# Sequence variation in a minibinder against GldH

The target is the gliding motility lipoprotein GldH from Chitinophagaceae.

Target sequence: MKLLQRSYSALLFSSFVFSSFVWLSSCSSLDAFEKNAEIPKHEWFYNYQPEVKFAITDTVSAYNVFVTLRHTDAYAYKNIWIYLSTRQPGDTAFQKERFELTLQDQEGKWIGTGMSDIFEVRYPLFNKIRFKKAGEYSIRLQQTMRDNPLLHIMNAGIRIEKVKS

Starting binder sequence: QPPSPLSEEGQREWEALLRESDELIRRYGLEPGRPYLPGQPAPSLEERAPVRKRQVEFLSRYFADSSAQQ

Predicted complex (target, then binder):
Amino acid sequence: MKLLQRSYSALLFSSFVFSSFVWLSSCSSLDAFEKNAEIPKHEWFYNYQPEVKFAITDTVSAYNVFVTLRHTDAYAYKNIWIYLSTRQPGDTAFQKERFELTLQDQEGKWIGTGMSDIFEVRYPLFNKIRFKKAGEYSIRLQQTMRDNPLLHIMNAGIRIEKVKS
Amino acid sequence: QPPSPLSEEGQREWEALLRESDELIRRYGLEPGRPYLPGQPAPSLEERAPVRKRQVEFLSRYFADSSAQQ
């Protein structure tokens, strides 16, 4: 009787320990992060520089990074020039680089996806990059067109998604 | 080993990539850094892609160590 009871206890303990190990690989990591800052009144002034902050804990995986925009069909140009300002964890200064985003194709069609005169663009910026530092990153977006304000931009933001291995 | 994007050599490399991109735009009679109107001829996405790819690869070295781990 006592020997049989101990045998059942050992089997139950082994099953519990085995089940517990299945959960160890569920460590949280950022699969996707997106923040789209609203542009007040759809009037983007030079001095309105929405800042997106995100934390990276996984410096081994690769990520895709996108600039996101929402605009109306009343947007006056086929392109937009932006400054992208980035600060890595532990840095005090931003690194600023300019980018052109093409919003219309050569036939004058909006490249973004949309309905009801609103278009969303997820523009690929970096493909399969690895973040060399763990910690908080900051990204600022600034329009650098010759218009101040630049009209008919509704949102500007950043999307970051982990590349599946 | 490619130079750091923050070094003098790295900055000269970046400036050369910017000049190449700007030259493509100027071949269309456009000024780099300006708004382009609907109906203005401009470089296509395909024409932009080779320089854009190199620019992105350069900027990626800012986030990643240039001696990328295997």

All structures and effects of substitution described here are inferred from computational prediction rather than measured.

## 1. Positions 32, 35 and 36

The first mutant changes binder proline 32 to tyrosine, proline 35 to isoleucine and tyrosine 36 to phenylalanine. Our model suggests that this greatly hinders recognition, so the starting design remains the parent. In the parent's loop, Pro35 rests against the target's Tyr77, Met145 and Arg146, while Tyr36 hydrogen-bonds through its backbone to Lys78 and Asn79. The mutant cannot be placed reliably, perhaps because removing two prolines relaxes the loop.

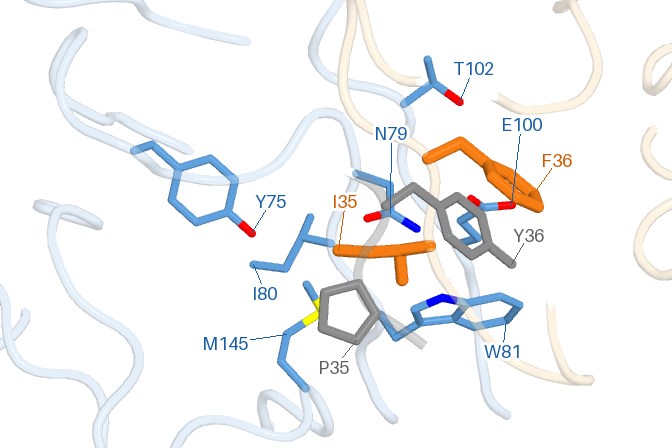
Proline 35 to isoleucine and tyrosine 36 to phenylalanine, overlaid on the parent's pose near target Asn79, Trp81 and Met145, with old side chains gray, new ones orange and target residues blue. These views use one predicted model apiece and draw its polar contacts as dashes; the description keeps to bonds found in a majority of the models.

## 2. Positions 6 and 64

When leucine 6 and alanine 64 both change to serine, predicted binding goes up, and this mutant becomes the parent. Both positions lie in loops. Ser6 largely gives up leucine's packing on the target's Gln95, but Ser64 supplies a hydroxyl that bonds to the backbone of target Arg130. Binder Gln11 also gains a hydrogen bond to target Glu97. The added polar contacts may explain the gain, though neither substitution is tested alone.

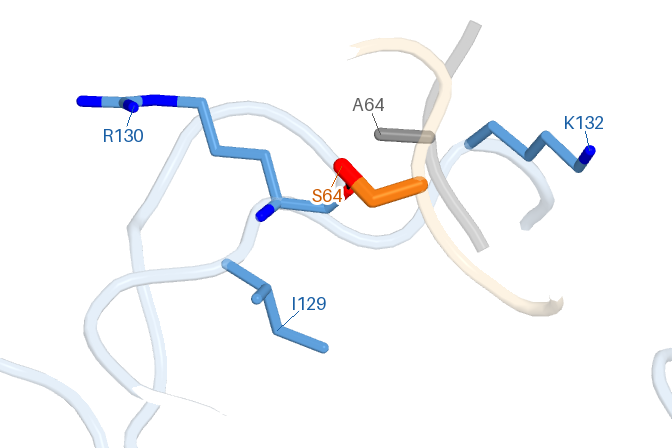
Alanine 64 to serine, beside target Ile129, Arg130 and Lys132.

## 3. Positions 35, 37 and 62

Following substitution of proline 35 to isoleucine, leucine 37 to methionine and tyrosine 62 to phenylalanine, the target is expected to be bound far worse than by the parent. No dependable pose emerges. The parent's Pro35 and Leu37 both touch the target's Tyr77, and Tyr62, in helix 2, hydrogen-bonds to target Glu97 with a hydroxyl that phenylalanine lacks. Two separate patches are thus disturbed at once.

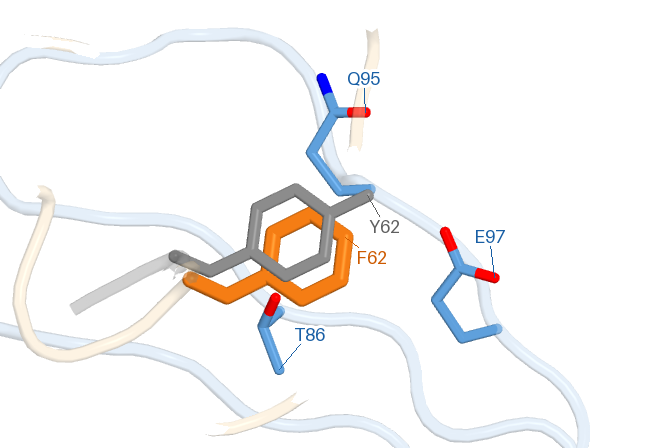
Tyrosine 62 to phenylalanine, beside target Thr86, Gln95 and Glu97.

## 4. Positions 33, 48 and 52

Here glycine 33 changes to isoleucine, and arginines 48 and 52 to tyrosine. The modeled complex suggests looser binding than the parent's. In helix 2, Tyr48 replaces a salt bridge to the target's Glu100 with a neutral hydrogen bond, and Tyr52 bonds to the backbone of target Pro124 instead of Glu100. Loop residue Ile33 adds packing on target Trp81 and Arg98, but binder Asp22 loses its salt bridge to Arg98. The new packing apparently cannot repay the lost charge pairs.

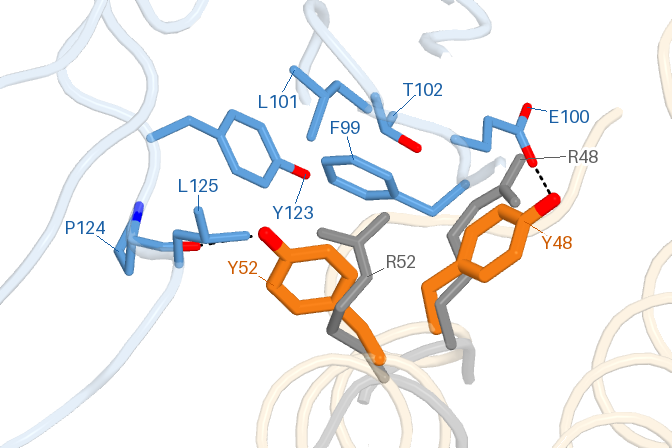
Arginines 48 and 52 to tyrosine, near target Phe99, Glu100, Tyr123 and Pro124.

## 5. Positions 56 and 64

With valine 56 changed to isoleucine and serine 64 to aspartate, the binder is predicted to hold the target less firmly. Ile56, in helix 2, still meets the target's Leu125 and Phe126 but loses Phe99. Asp64 loses the bond to the backbone of target Arg130, plausibly because a carboxylate cannot donate a hydrogen bond as serine does.

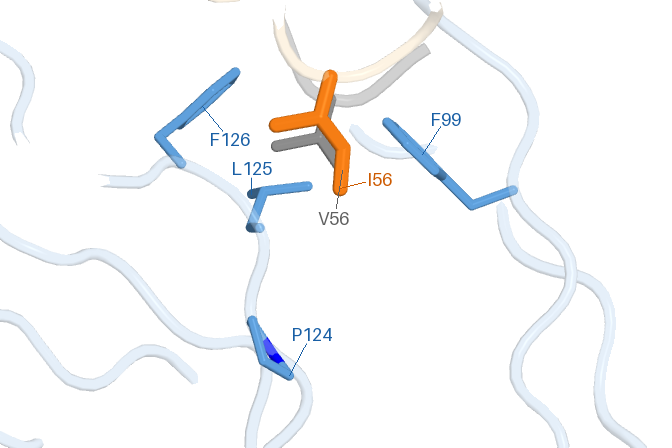
Valine 56 to isoleucine, beside target Phe99, Leu125 and Phe126.

## 6. Positions 6, 56 and 64

This mutant combines serine 6 to leucine, valine 56 to isoleucine and serine 64 to aspartate. Our model suggests that recognition is severely impaired. The binder adopts another pose, with Ile56 on the target's Met154 and Asp64 meeting its Asn36 and Arg70. Only Leu6 distinguishes this mutant from the previous one, yet it makes no stable contact, so the contacts do not explain the move.

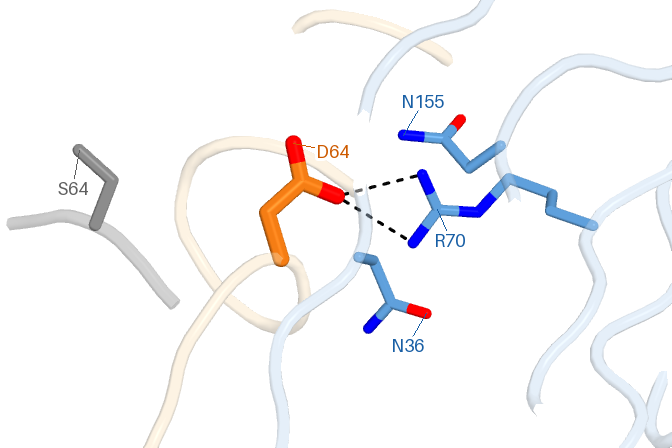
Serine 64 to aspartate, with the parent overlaid on the new pose near target Asn36, Arg70 and Asn155.

## 7. Positions 60 and 63

When serine 60 changes to glycine and phenylalanine 63 to isoleucine, computed binding falls steeply. Both lie in helix 2. Phe63 fills a largely hydrophobic pocket formed by the target's Thr86, Phe126, Ile129, Phe131, Tyr137 and Ile139; the smaller isoleucine no longer reaches Thr86 or Ile139. Gly60 retains little of serine's contact with target Phe126 and may also destabilize the helix.

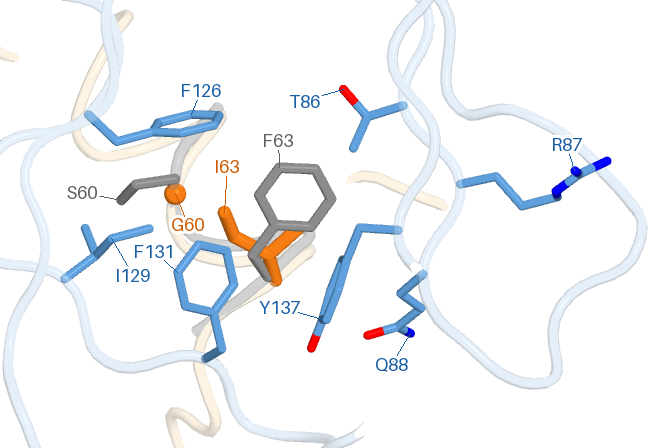
Phenylalanine 63 to isoleucine and serine 60 to glycine, near target Thr86, Phe126, Phe131 and Tyr137.

## 8. Positions 59 and 63

After substitution of leucine 59 to isoleucine and phenylalanine 63 to threonine, the target is predicted to be bound much worse than by the parent. The pose is uncertain. Leu59 normally lies against the target's Glu97, Phe99 and Phe126, one helical turn from Phe63. Small, polar threonine probably leaves the pocket underfilled, and both β-branched replacements are less suited to a helix.

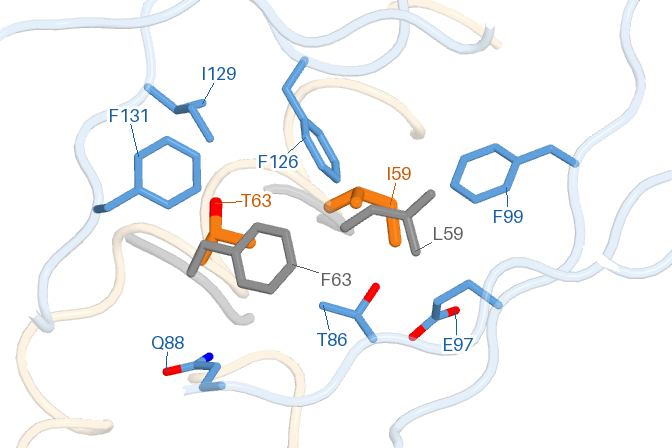
Phenylalanine 63 to threonine and leucine 59 to isoleucine, near target Phe99, Phe126 and Phe131.

## 9. Positions 41, 48 and 62

Proline 41 and arginine 48 now change to lysine, and tyrosine 62 to threonine. The modeled complex suggests tighter binding, and this mutant becomes the parent. Lys48 keeps the salt bridge to the target's Glu100 and adds a hydrogen bond to its Thr102. Thr62 leaves target Gln95 and Glu97 to hydrogen-bond with Thr86 and touch Arg87, while neighboring Phe63 gains contact with target Phe54. The shorter side chain may let the helix settle closer, but credit cannot be divided. Loop position 41 has no lasting contact before or after.

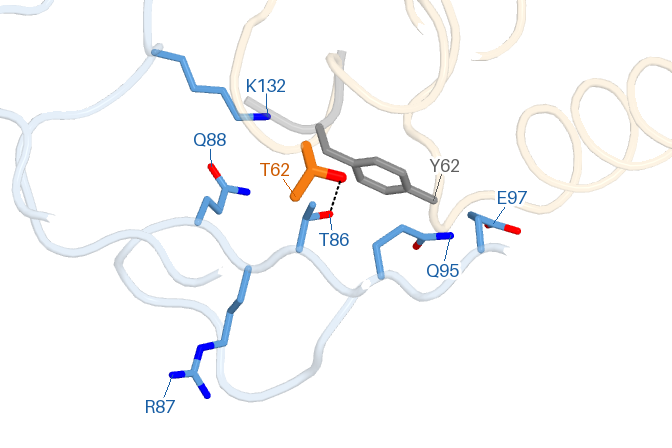
Tyrosine 62 to threonine, near target Thr86, Arg87, Gln95 and Glu97.

## 10. Positions 35, 36 and 52

With proline 35 changed to aspartate, tyrosine 36 to arginine and arginine 52 to glutamine, the binder is expected to hold the target far less firmly. Arg36 and Gln52 preserve their predecessors' contacts, but Asp35 keeps only the target's Tyr77, losing Met145 and Arg146. A carboxylate probably substitutes poorly for proline's rigid, nonpolar ring, although losing the charge at position 52 may also matter.

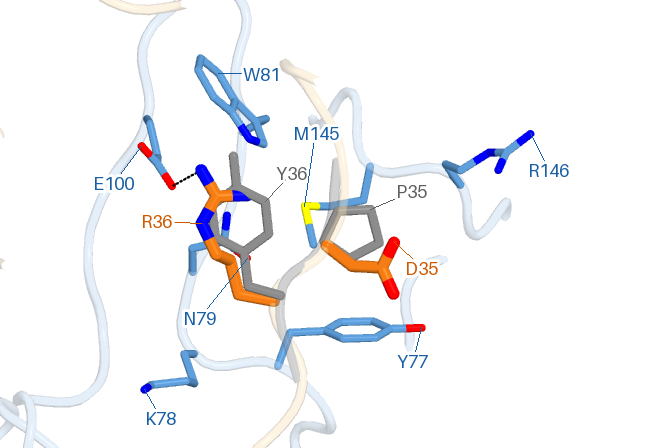
Tyrosine 36 to arginine and proline 35 to aspartate, near target Tyr77, Lys78, Met145 and Arg146.

## 11. Positions 35 and 36

For proline 35 to valine with tyrosine 36 to histidine, our model suggests much poorer recognition. No reliable complex is obtained. Valine is nonpolar but cannot restrain the backbone as proline does, and that restraint may position residue 36 for bonding to the target's Lys78 and Asn79.

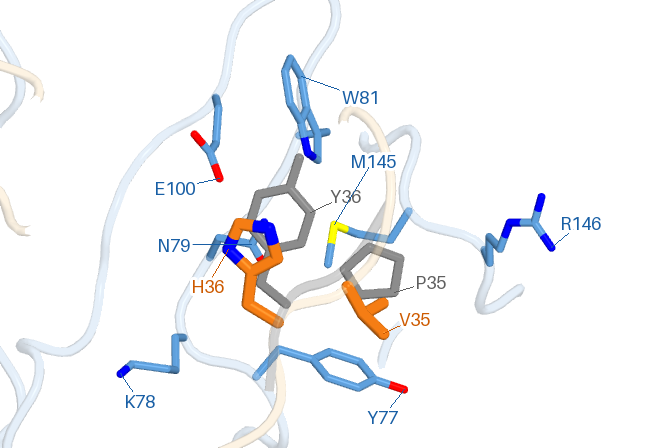
Tyrosine 36 to histidine and proline 35 to valine, near target Tyr77, Lys78 and Asn79.

## 12. Positions 6 and 38

When serine 6 changes to histidine and proline 38 to phenylalanine, predicted binding drops sharply. Yet both loop residues gain contacts: His6 hydrogen-bonds to the target's Gln95, and Phe38 spreads from its Gln104 onto Ala76, Tyr77, Lys78 and Trp110. Elsewhere, binder Val56 loses target Phe99, and Arg61 loses its backbone bond to target Lys132. Added bulk may unseat helix 2.

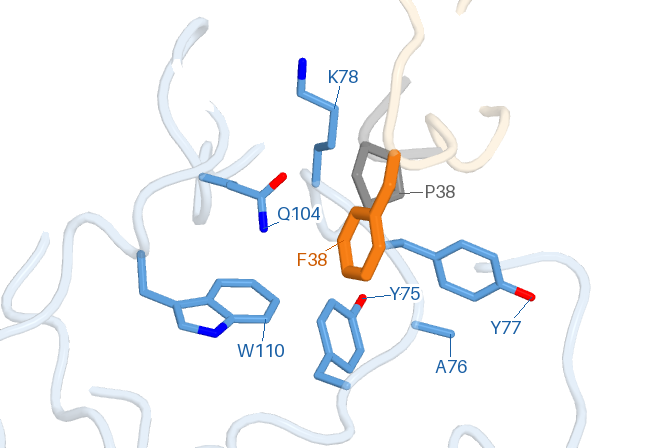
Proline 38 to phenylalanine, near target Tyr77, Lys78, Gln104 and Trp110.

## 13. Positions 37 and 62

Following substitution of leucine 37 to isoleucine and threonine 62 to tyrosine, the target is expected to be bound far worse than by the parent. Ile37 still touches the target's Tyr77. Tyr62 returns to target Gln95 and Glu97, abandoning Thr86 and Arg87. This fits a preference for threonine, although isoleucine could also distort the loop, where Pro38 loses target Gln104.

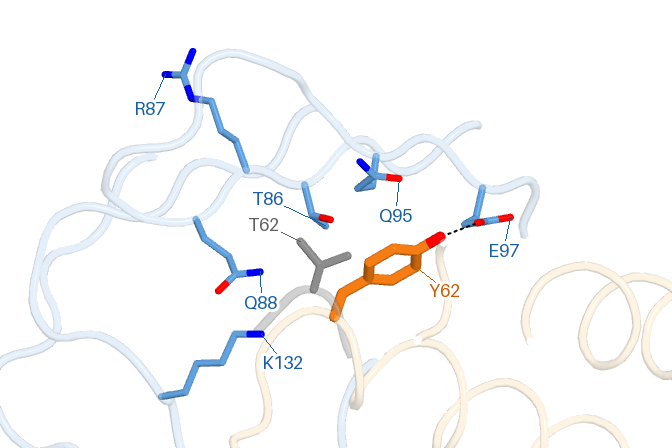
Threonine 62 to tyrosine, near target Thr86, Arg87, Gln95 and Glu97.

## 14. Positions 18, 32 and 52

This mutant changes leucine 18 to histidine, proline 32 to lysine and arginine 52 to glutamate. The modeled complex suggests greatly loosened binding. Its placement is unreliable. Leu18, in helix 1, and Pro32 only graze the target, whereas Arg52 hydrogen-bonds to the target's Tyr123 and Glu100 backbone. Glutamate cannot donate such bonds and may be repelled by Glu100.

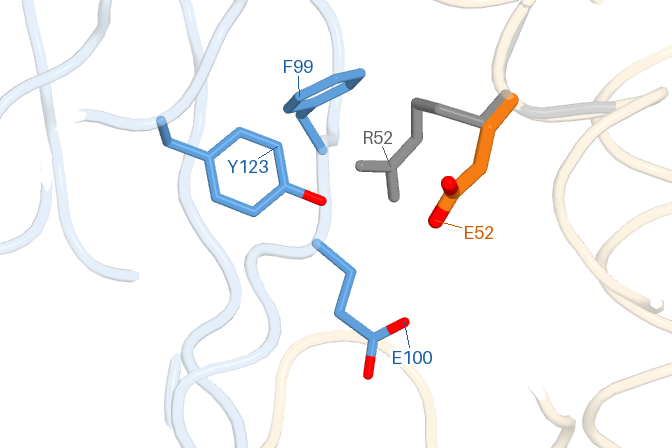
Arginine 52 to glutamate, overlaid on the parent's pose near target Phe99, Glu100 and Tyr123.

## 15. Positions 47, 55 and 56

With glutamate 47 changed to valine, glutamine 55 to asparagine and valine 56 to threonine, the binder is predicted to grip much less firmly. No convincing pose is found. Of these helix 2 residues, only Val56 makes substantial contact, with the target's Phe99 and Phe126. Threonine would bring a hydroxyl to that nonpolar surface, and all three substitutions may weaken the helix.

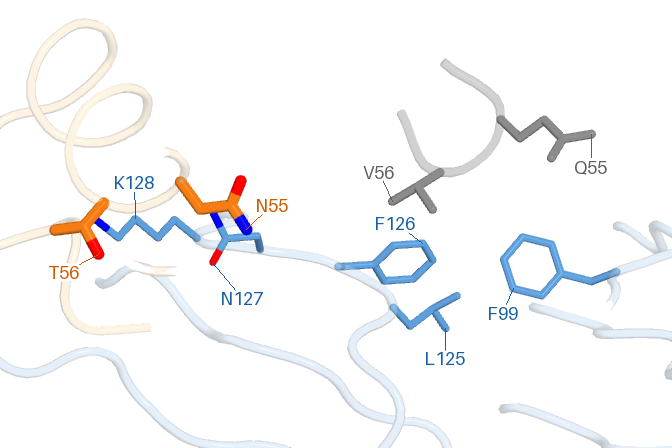
Valine 56 to threonine and glutamine 55 to asparagine, overlaid on the parent's pose near target Phe99, Leu125 and Phe126.

## 16. Positions 42 and 52

For alanine 42 to leucine with arginine 52 to glycine, our model suggests a large loss of recognition. Loop residue Leu42 gains packing on the target's Lys78 and a backbone bond to its Gln106. Gly52, however, forfeits all of arginine's contacts with target Phe99, Glu100 and Tyr123, which probably outweighs that gain.

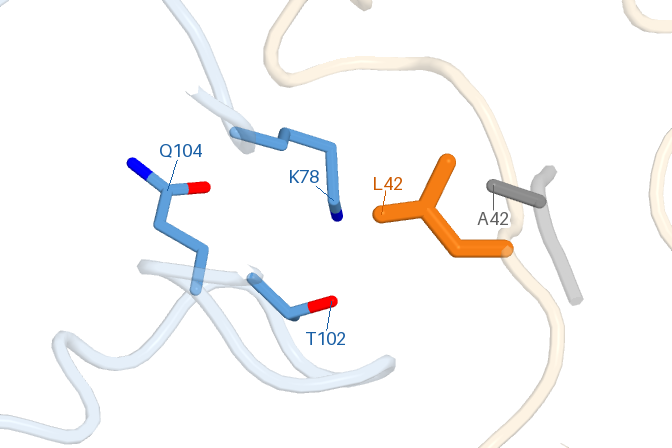
Alanine 42 to leucine, near target Lys78, Thr102 and Gln104.

## 17. Positions 48 and 60

When lysine 48 changes to tyrosine and serine 60 to tryptophan, computed binding goes down markedly. Tyr48 hydrogen-bonds to the target's Glu100 but loses the salt bridge and the bond to Thr102. Trp60 reaches target Ile129 as well as Phe126, but may crowd the site, since adjacent Arg61 loses its backbone bond to target Lys132.

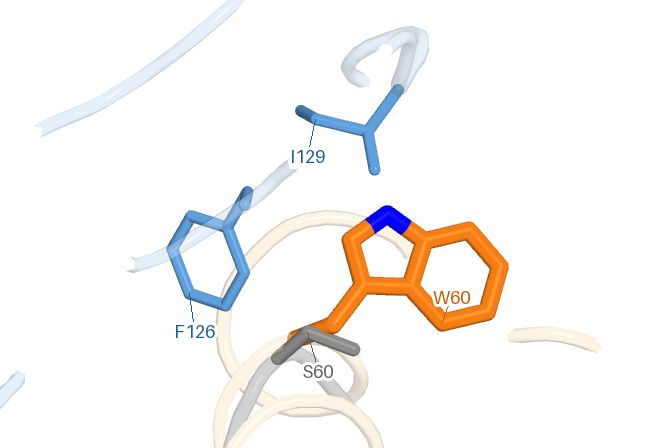
Serine 60 to tryptophan, beside target Phe126 and Ile129.

## 18. Positions 47, 59 and 65

After substitution of glutamate 47 to serine, leucine 59 to isoleucine and aspartate 65 to glutamate, the target is predicted to be bound far worse than by the parent. The pose shifts. Ile59 trades the target's Phe99 for Thr86, loop residue Glu65 loses aspartate's salt bridge to target Lys132, and Ser47 makes no lasting contact. Binder Gln11 and Trp14 also release target Glu97. Side-chain shape and length evidently matter even in conservative substitutions.

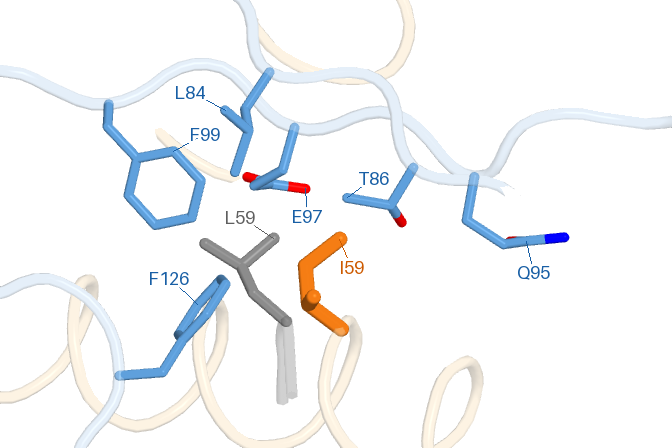
Leucine 59 to isoleucine, near target Thr86, Glu97, Phe99 and Phe126.

## 19. Positions 40 and 52

Glutamine 40 changes to lysine and arginine 52 to isoleucine. The modeled complex suggests much looser binding than the parent's. Loop residue Lys40 retains the backbone bond to the target's Lys78. Ile52 only brushes target Tyr123 and loses Phe99 and Glu100, making this short, nonpolar side chain the likelier cause.

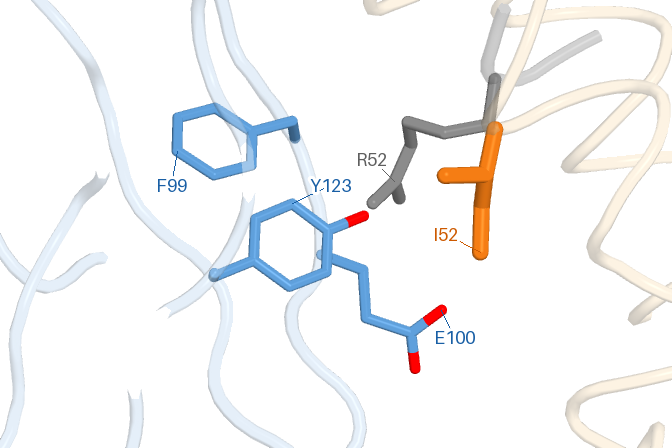
Arginine 52 to isoleucine, near target Phe99, Glu100 and Tyr123.

## What the predictions favor

The best design is mutant 9, which carries Ser6, Lys41, Lys48, Thr62 and Ser64. It is predicted with confidence in its interface, and is expected to bind far better than the starting design.

Final binder sequence: QPPSPSSEEGQREWEALLRESDELIRRYGLEPGRPYLPGQKAPSLEEKAPVRKRQVEFLSRTFSDSSAQQ

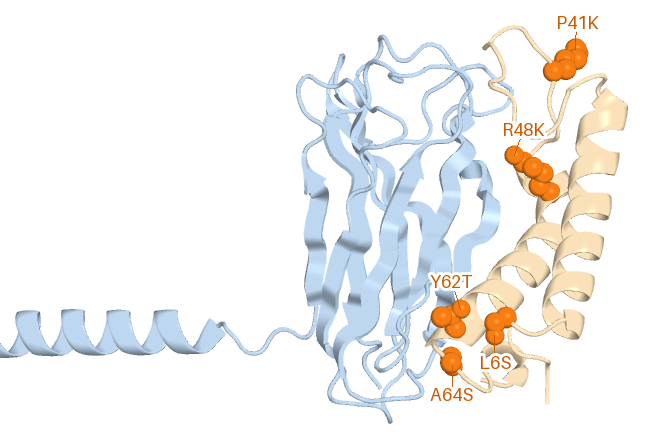
The final complex, with the target pale blue, the binder pale orange and side chains that differ from the start as orange spheres.

Because substitutions are always combined, individual preferences remain inferences. The predictions favor a hydrophobic face on helix 2, with Val56 and Leu59 against the target's Phe99 and Phe126, and a large aromatic residue at 63 filling the adjoining pocket. They favor long, positive side chains at 48 and 52, near target Glu100. Small polar residues suit the helix end: Ser60 against target Phe126, Thr62 bonding to Thr86, Ser64 to the Arg130 backbone and Asp65 to Lys132.

The binder's loop at 34–40 appears to need its shape, particularly Pro35, to present backbone groups to target Lys78, Asn79 and Trp81. Helix 1, little explored, adds hydrogen bonds from Gln11 and Trp14 to target Glu97 and a salt bridge from Asp22 to target Arg98.

The predictions disfavor replacing the loop prolines at 32, 35 and 38, shrinking Phe63, removing the charges at 48 and 52, and adding bulk merely to create contacts.